Nanobody substitutions against an actinomycete carrier domain

A binder at this site had to cover exposed methionines and other hydrophobic side chains on a largely helical surface, while accommodating the glutamates, serines and backbone polar groups among them. The target was a carrier domain-containing protein from Actinomycetes, possibly one domain of it, and the binder was a 122-residue nanobody. All structures and binding changes here were computed, not observed.

Target sequence: MSDQPTTAPVTAESIEQALLSFLEERTKTAVPPTQDLFASGLVSSMFAMELVVHLEQHYEVAIVGADLKLDNFRTVRQMTELVLRLRDASAAVGGA

Starting nanobody: QVQLQESGGGSVQPGGSLTLSCAASGYTSNFIASGWFRQAPGKENEGVAAIEGDGRGTTYADSVKGRFTISRDNAKDTVYLRMNSLKPEDTAIYYCASLELDPETGLFHRYWGQGTQVTVSS

In silico complex, binder last:
Amino acid sequence: MSDQPTTAPVTAESIEQALLSFLEERTKTAVPPTQDLFASGLVSSMFAMELVVHLEQHYEVAIVGADLKLDNFRTVRQMTELVLRLRDASAAVGGA
Amino acid sequence: QVQLQESGGGSVQPGGSLTLSCAASGYTSNFIASGWFRQAPGKENEGVAAIEGDGRGTTYADSVKGRFTISRDNAKDTVYLRMNSLKPEDTAIYYCASLELDPETGLFHRYWGQGTQVTVSS
Repeated sequence: MSDQPTTAPVTAESIEQALLSFLEERTKTAVPPTQDLFASGLVSSMFAMELVVHLEQHYEVAIVGADLKLDNFRTVRQMTELVLRLRDASAAVGGA
Repeated sequence: QVQLQESGGGSVQPGGSLTLSCAASGYTSNFIASGWFRQAPGKENEGVAAIEGDGRGTTYADSVKGRFTISRDNAKDTVYLRMNSLKPEDTAIYYCASLELDPETGLFHRYWGQGTQVTVSS
């Protein structure tokens, strides 16, 4: 294993755990996967900007158009489903 | 269409100061947040500072806290980043960003500037 072009497997569980850890570091609070991040005040509108960039960079996806919808970022579970859907769509288009 | 234009970048010695500006044009907006990201060579884009559209809050990366101050002039649609006590590790391209939320559709719109270089070296 002389080079390392890839990271750990990307599954619903791995995405969810990574996002929970990311949020715990930024908010200093344990966050249930189904908790509304915006209504609870755990994620400010400022932090929402960072979440979109984080998802795009970490999972190498583009979040544009109708996918840039508040409901997709409302909970860790919804963000997990968004990332999975975008990765599946990217693979289906031939990896552009 | 909204466009963001950064200015104020340049070269300074360690300990120096710079103020970056981000002017929005075509702006009709409900920006819920505006901020600065930076990207150093070979590194990921990282959030530096952000300010809420209603002016109620600011956020800073730990690495810049106490040294950088973000502010907003709503009359001029301009966001500022005052950078003091600059260090070589602050060297990066700094990008202005804004996030708009359309309350009727629930869609976010993101806007990015073109970037301005900040170089801190002696």

Numbering runs sequentially along each chain, without an antibody scheme. In the starting model, the binder's CDR1 and CDR2 loops met the target around S45 and M46, its framework lay against target M49, E50 and V53, and CDR3 reached target residues from A48 to F73. Each round made substitutions in the parent sequence, the best binder up to that point.

Round 1 made L107I in CDR3, and the variant was expected to bind more strongly than the parent sequence. Leucine had rested against target A66 and K69, and isoleucine kept both while also reaching L68. Elsewhere, binder E44, A97 and L99 picked up target Q57, M49 and S45, respectively, while binder A33 left S45. Branching close to the backbone may have suited this stretch of loop. L107I was carried forward.

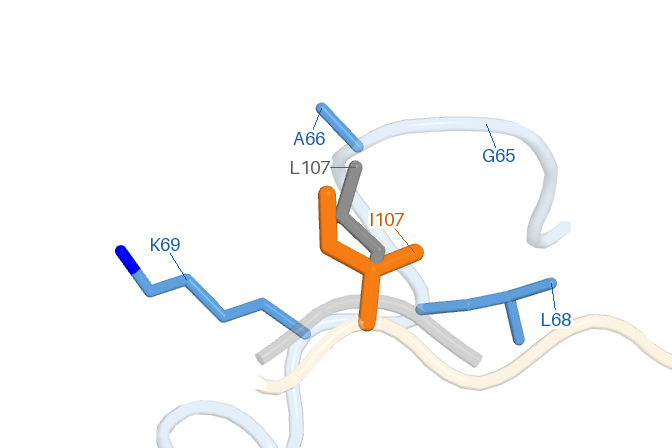
L107I, with the old side chain in gray, the new one in orange, and target G65, A66, L68 and K69 in blue. Here and below, any dashes link polar atoms that lie close in one sampled model; the description keeps to bonds found in a majority of the models.

With A33V+L101F+F108W in round 2, the binder was expected to bind far less tightly. Binder A33 in CDR1 had grazed target M46. In CDR3, L101 had lacked a steady partner, and F108 had lain against target L68 and L70. All three side chains grew, so crowding was plausible, but the variant could not be placed reliably on the target and no single cause could be identified.

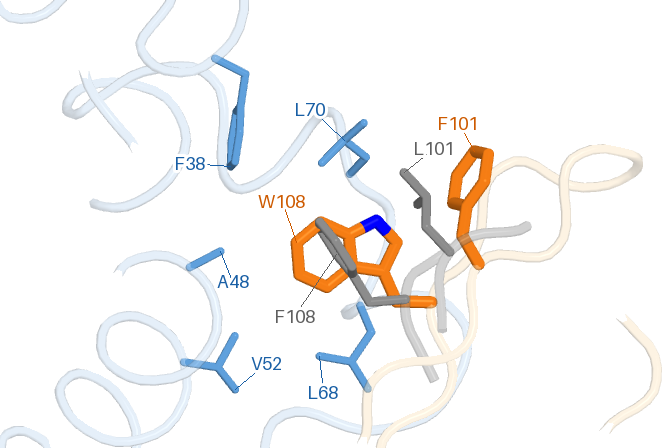
F108W and L101F beside target F38, A48, V52, L68 and L70.

In round 3, A33I+E52L+R110W yielded a binder predicted to grip the target much less firmly. Binder R110 in CDR3 had formed a salt bridge with target E56 and a hydrogen bond to the I63 backbone, while E52 in CDR2 had skimmed target S44, S45 and M46. No dependable bound structure emerged. Replacing both charges with hydrophobic groups probably sacrificed polar pairing, though bulk at binder position 33 could also have contributed.

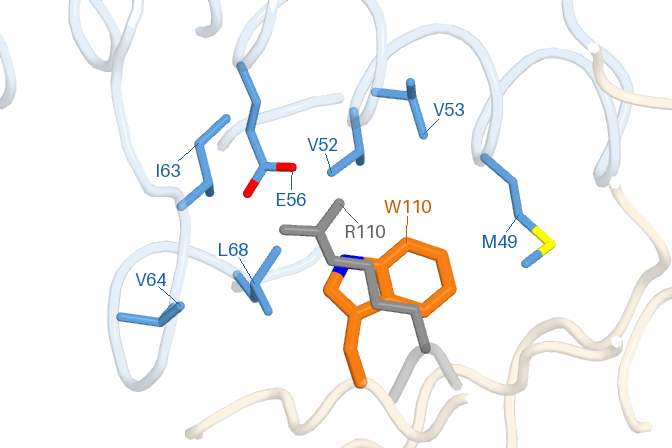
R110W among target M49, V52, E56, I63 and L68.

The predicted effect of I107L+Y111L in round 4 was strongly detrimental. The first substitution reversed round 1, removing the isoleucine that met target A66, L68 and K69. The second replaced a CDR3 tyrosine that had no consistent target contact but might have supported the loop. The modelled complex was too uncertain to separate these effects.

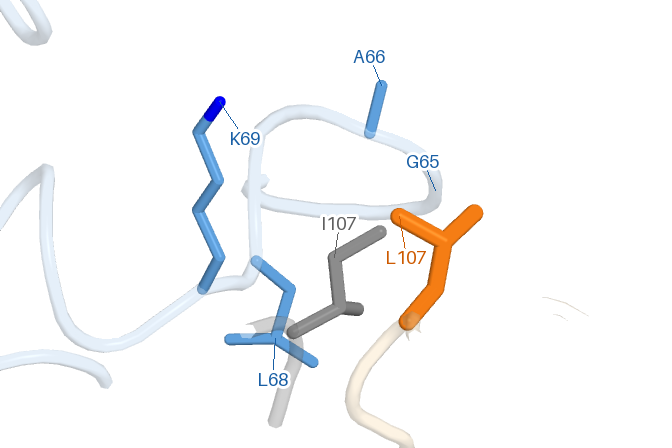
I107L beside target G65, A66, L68 and K69.

For A50L+L99W+R110F in round 5, the prediction was, in a word, worse. Binder L50 in CDR2 added target E50 to its M46 contact, and W99 in CDR3 met target M49 where leucine had met S45. Binder F110 lay against target M49 and V52 but lost arginine's bonds to E56 and I63. The added hydrophobic surface apparently did not repay that loss, although none of the three was isolated here.

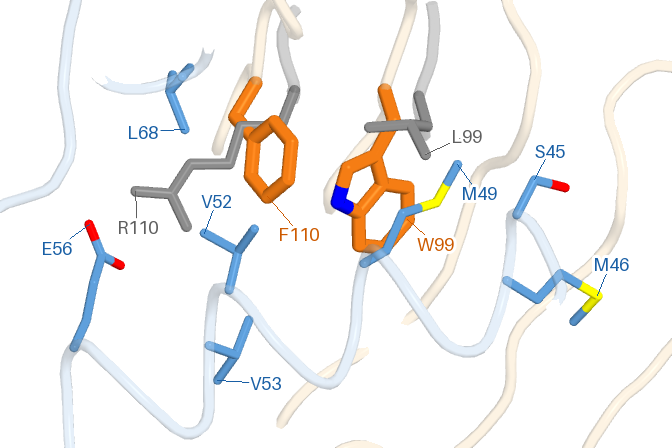
R110F and L99W with target S45, M49, V52 and E56.

Following R110Y alone in round 6, computed affinity decreased sharply. Tyrosine hydrogen-bonded to the backbone of target A48 and M49 and touched M49, V52 and L68. However, the links to target E56 and I63 disappeared, as did contacts from binder E44 to target Q57 and from binder A97 and W112 to target M49. New hydrogen bonds seemed a poor replacement for a positive charge beside the glutamate.

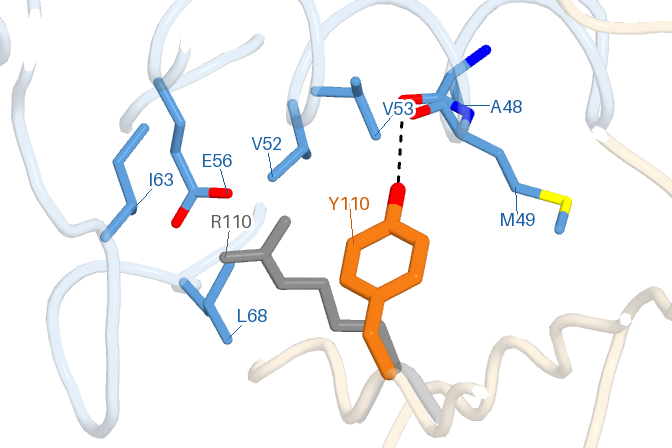
R110Y among target A48, M49, V52, E56, I63 and L68.

Round 7 tried T105V+F108W in CDR3, and binding was expected to be on par with that of the parent sequence. Binder position 105 only brushed target K69 with either side chain. Tryptophan kept the backbone hydrogen bond to target L68 and the contact with L70, trading packing against L68 for F38, A48 and F73. The larger ring thus appeared to fit, but the pair brought no net gain and was not kept.

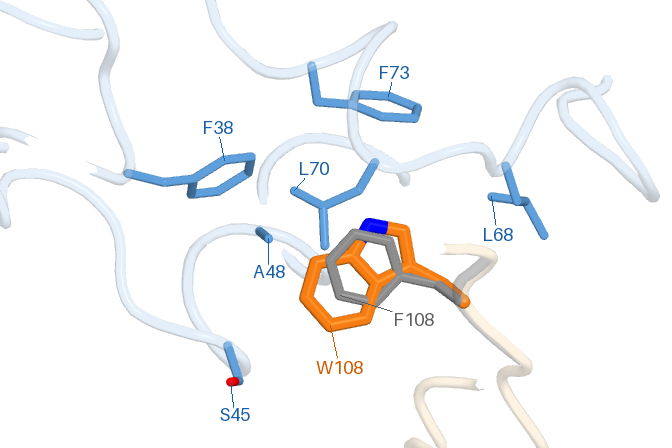
F108W beside target F38, A48, L68, L70 and F73.

With A33V alone in round 8, the binder was expected to bind less tightly. Valine pressed against target S45 and M49, whereas alanine had only grazed M46. Binder T59 gained target M46, but binder E44, A97 and L99 lost the contacts acquired in round 1. Even modest bulk at this CDR1 position may have shifted how the nanobody sat on the helix. The parent sequence still carried only L107I.

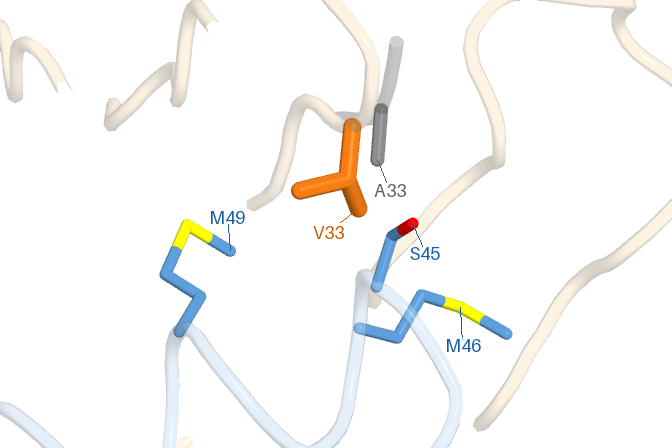
A33V beside target S45, M46 and M49.

In round 9, S34W+F108W yielded a binder predicted to grip the target more firmly. Binder W108 spread across target F38, A48, V52, L70 and F73 and retained the backbone bond to L68. In CDR1, S34 had lightly touched target M46, and W34 had no steady partner. Backbone hydrogen bonds nevertheless appeared from binder I32 to target S45 and from binder G47 to target E50. Since F108W had also been in the neutral pair of round 7, W34 may have helped indirectly by reshaping the binder. Both substitutions were carried forward.

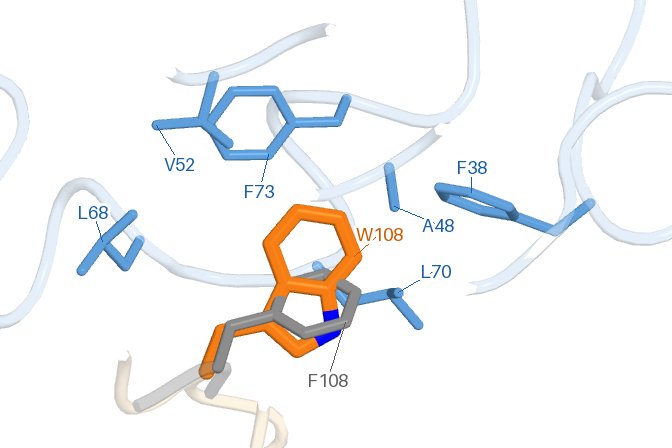
F108W among target F38, A48, V52, L68, L70 and F73.

The modelled effect of L99Y+T105I in round 10 was severely detrimental. Binder L99 had rested on target M49, and tyrosine added a hydrogen bond to that residue's backbone and a contact with V52. Binder position 105 lost its faint touch on target K69. Meanwhile, binder G47 lost its bond to target E50, and binder R110 left target V52. The aromatic ring may have displaced its neighbors, though the two substitutions were not separated.

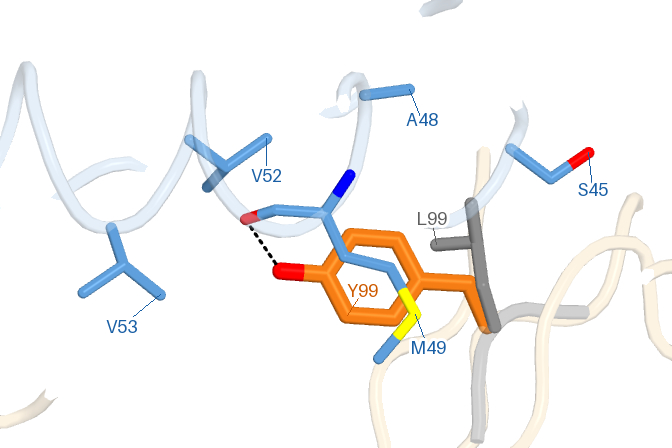
L99Y beside target S45, A48, M49, V52 and V53.

The prediction for T59Y+S98F+T105N in round 11 could be summed up as neutral. Binder Y59 in CDR2 kept threonine's contact with target M46 and added hydrogen bonds to R26 and E50. In CDR3, F98 lost serine's marginal contact with target M49, and N105 stayed at the fringe of target K69. The new bonds may only have offset the cost of taking polar groups out of water. The parent sequence was retained.

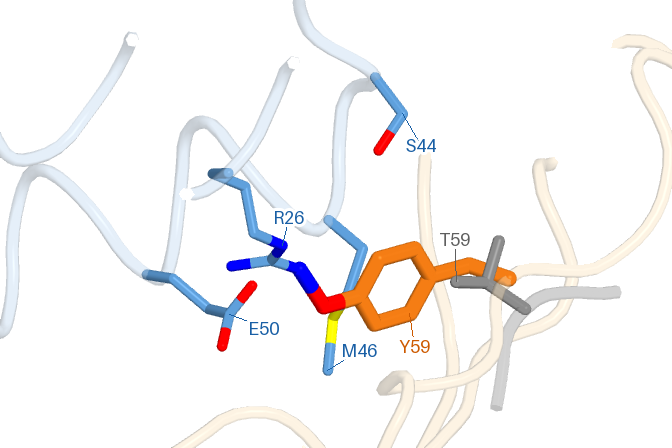
T59Y with target R26, S44, M46 and E50.

Following T59L+R110M in round 12, predicted affinity decreased. Binder L59 touched target M46 as threonine had. Methionine offered a long, flexible chain against target M49 and V52, but could not reproduce arginine's bonds to E56 and I63. Binder E52 also lost a hydrogen bond to target S45. This again suggested that arginine's charged tip mattered, although T59L could not be excluded as a cause.

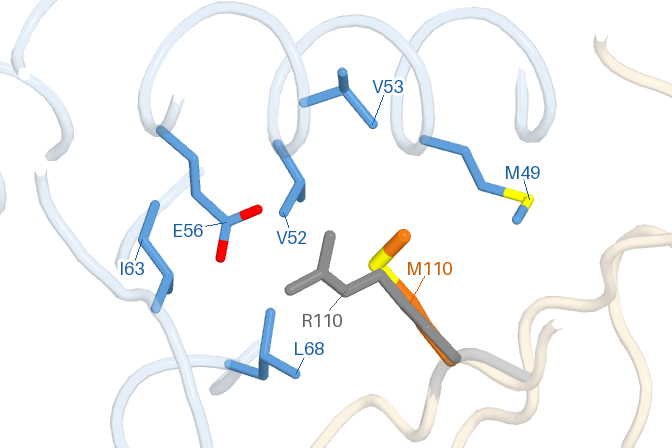
R110M among target M49, V52, E56 and I63.

Round 13 made L99V alone, and binding was expected to be weaker than that of the parent sequence. Valine still reached target M49, and binder A33, F37 and A97 gained contacts with the target methionines. However, binder I32 lost its backbone bond to target S45, and binder R110 left target V52. The shorter side chain seemed to let the surrounding interface settle less favorably.

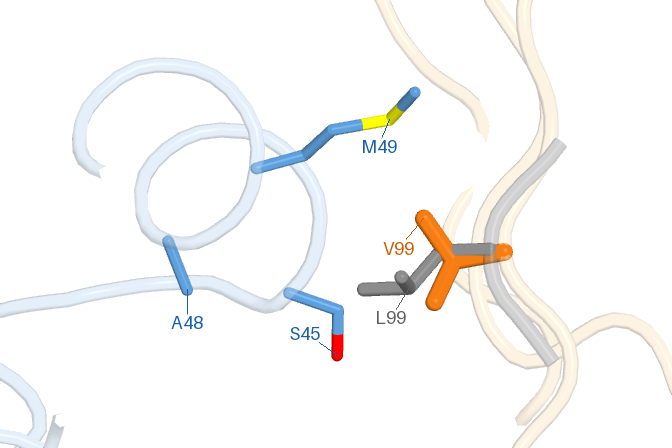
L99V beside target S45, A48 and M49.

With G106I in round 14, the binder was expected to bind more tightly. This CDR3 glycine had held target L70 through a hydrogen bond between backbones. Isoleucine preserved the bond and added packing against the same leucine. The gain plausibly came from burying hydrophobic surface without giving up a polar interaction. G106I entered the parent sequence.

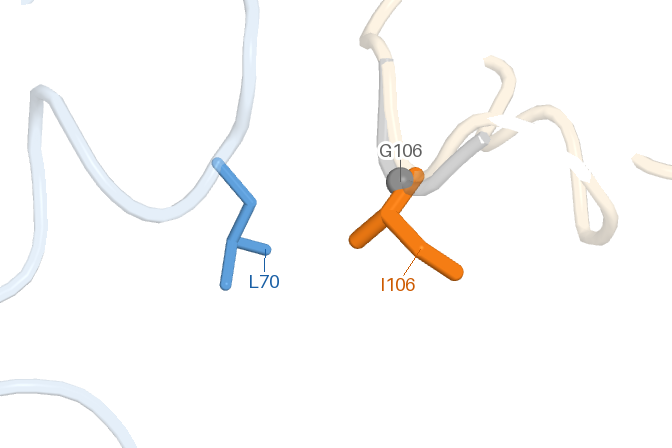
G106I beside target L70.

In round 15, A97L+L99V+I106Y yielded a binder predicted to hold the target more firmly. In CDR3, L97 settled against target M49, which alanine had scarcely reached, and V99 stayed on that methionine. Binder Y106 kept the backbone bond to target L70 but lost the packing. In CDR2, E52 moved a hydrogen bond from target S45 to S44, and R56 bonded to the target G41 backbone. Because L99V alone had been unfavorable, the larger L97 may have compensated for the smaller V99, but individual contributions were unresolved. All three were carried forward.

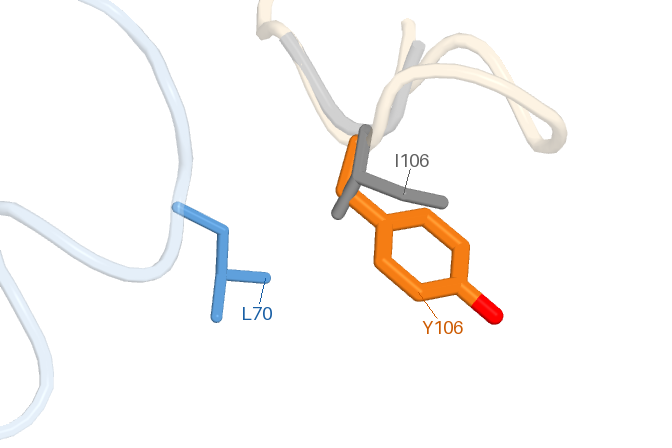
I106Y beside target L70.

The computed effect of R110D in round 16 was strongly detrimental. Arginine had lain along target M49 and L68 while bonding to E56 and the I63 backbone. The variant gave no trustworthy bound arrangement. Aspartate is shorter and oppositely charged, so it probably lost those bonds and may have repelled target E56.

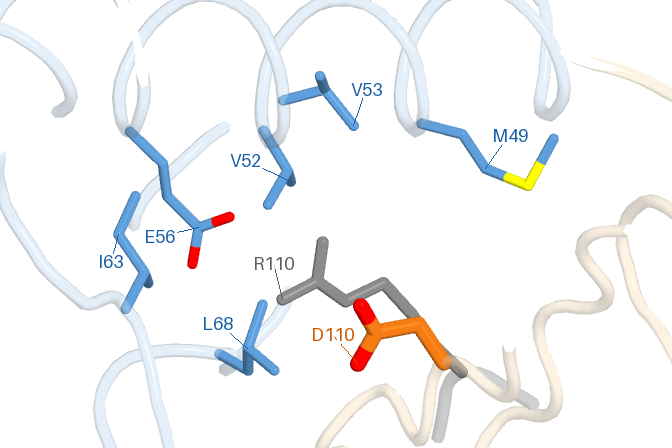
R110D among target M49, E56, I63 and L68.

The best design came from round 15 and carried S34W+A97L+L99V+G106Y+L107I+F108W. It was predicted to bind far better than the starting nanobody, and its interface was modelled with confidence.

Final nanobody: QVQLQESGGGSVQPGGSLTLSCAASGYTSNFIAWGWFRQAPGKENEGVAAIEGDGRGTTYADSVKGRFTISRDNAKDTVYLRMNSLKPEDTAIYYCLSVELDPETYIWHRYWGQGTQVTVSS

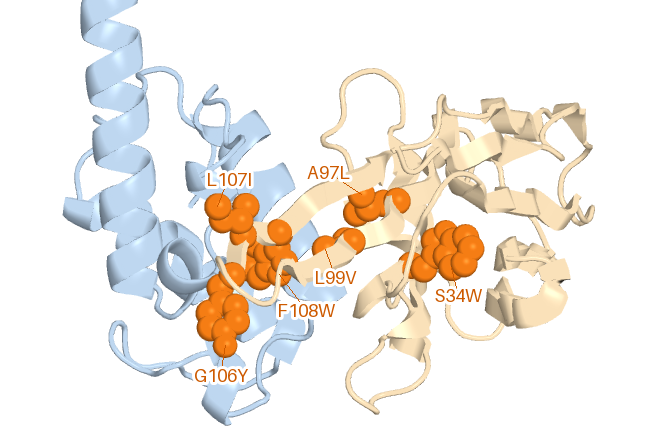
The final complex, with the target in pale blue, the binder in pale orange, and side chains that differ from the start as orange spheres.

Overall, the predictions favored a binder whose CDR3 backbone paired with target L70 and L68 through positions 106 and 108. Around those bonds, they favored isoleucine over leucine at 107 and a substantial side chain over glycine at 106. Tryptophan at 108 covered the hydrophobic patch around target F38 and F73, and was favorable together with binder W34. Target M46 and M49 were covered by binder A33, F37 and A50 and the aliphatic pair L97 and V99, with binder E52 and R56 supplying hydrogen bonds around target S44.

The most consistent preference was for arginine at binder position 110, reaching target E56 and the I63 backbone, since every variant that replaced it was predicted to bind worse. The predictions also argued against enlarging binder A33 or shortening L99 on its own and, from combined substitutions only, against aromatic rings at 99. Extra contacts often brought no predicted benefit when existing polar bonds were lost.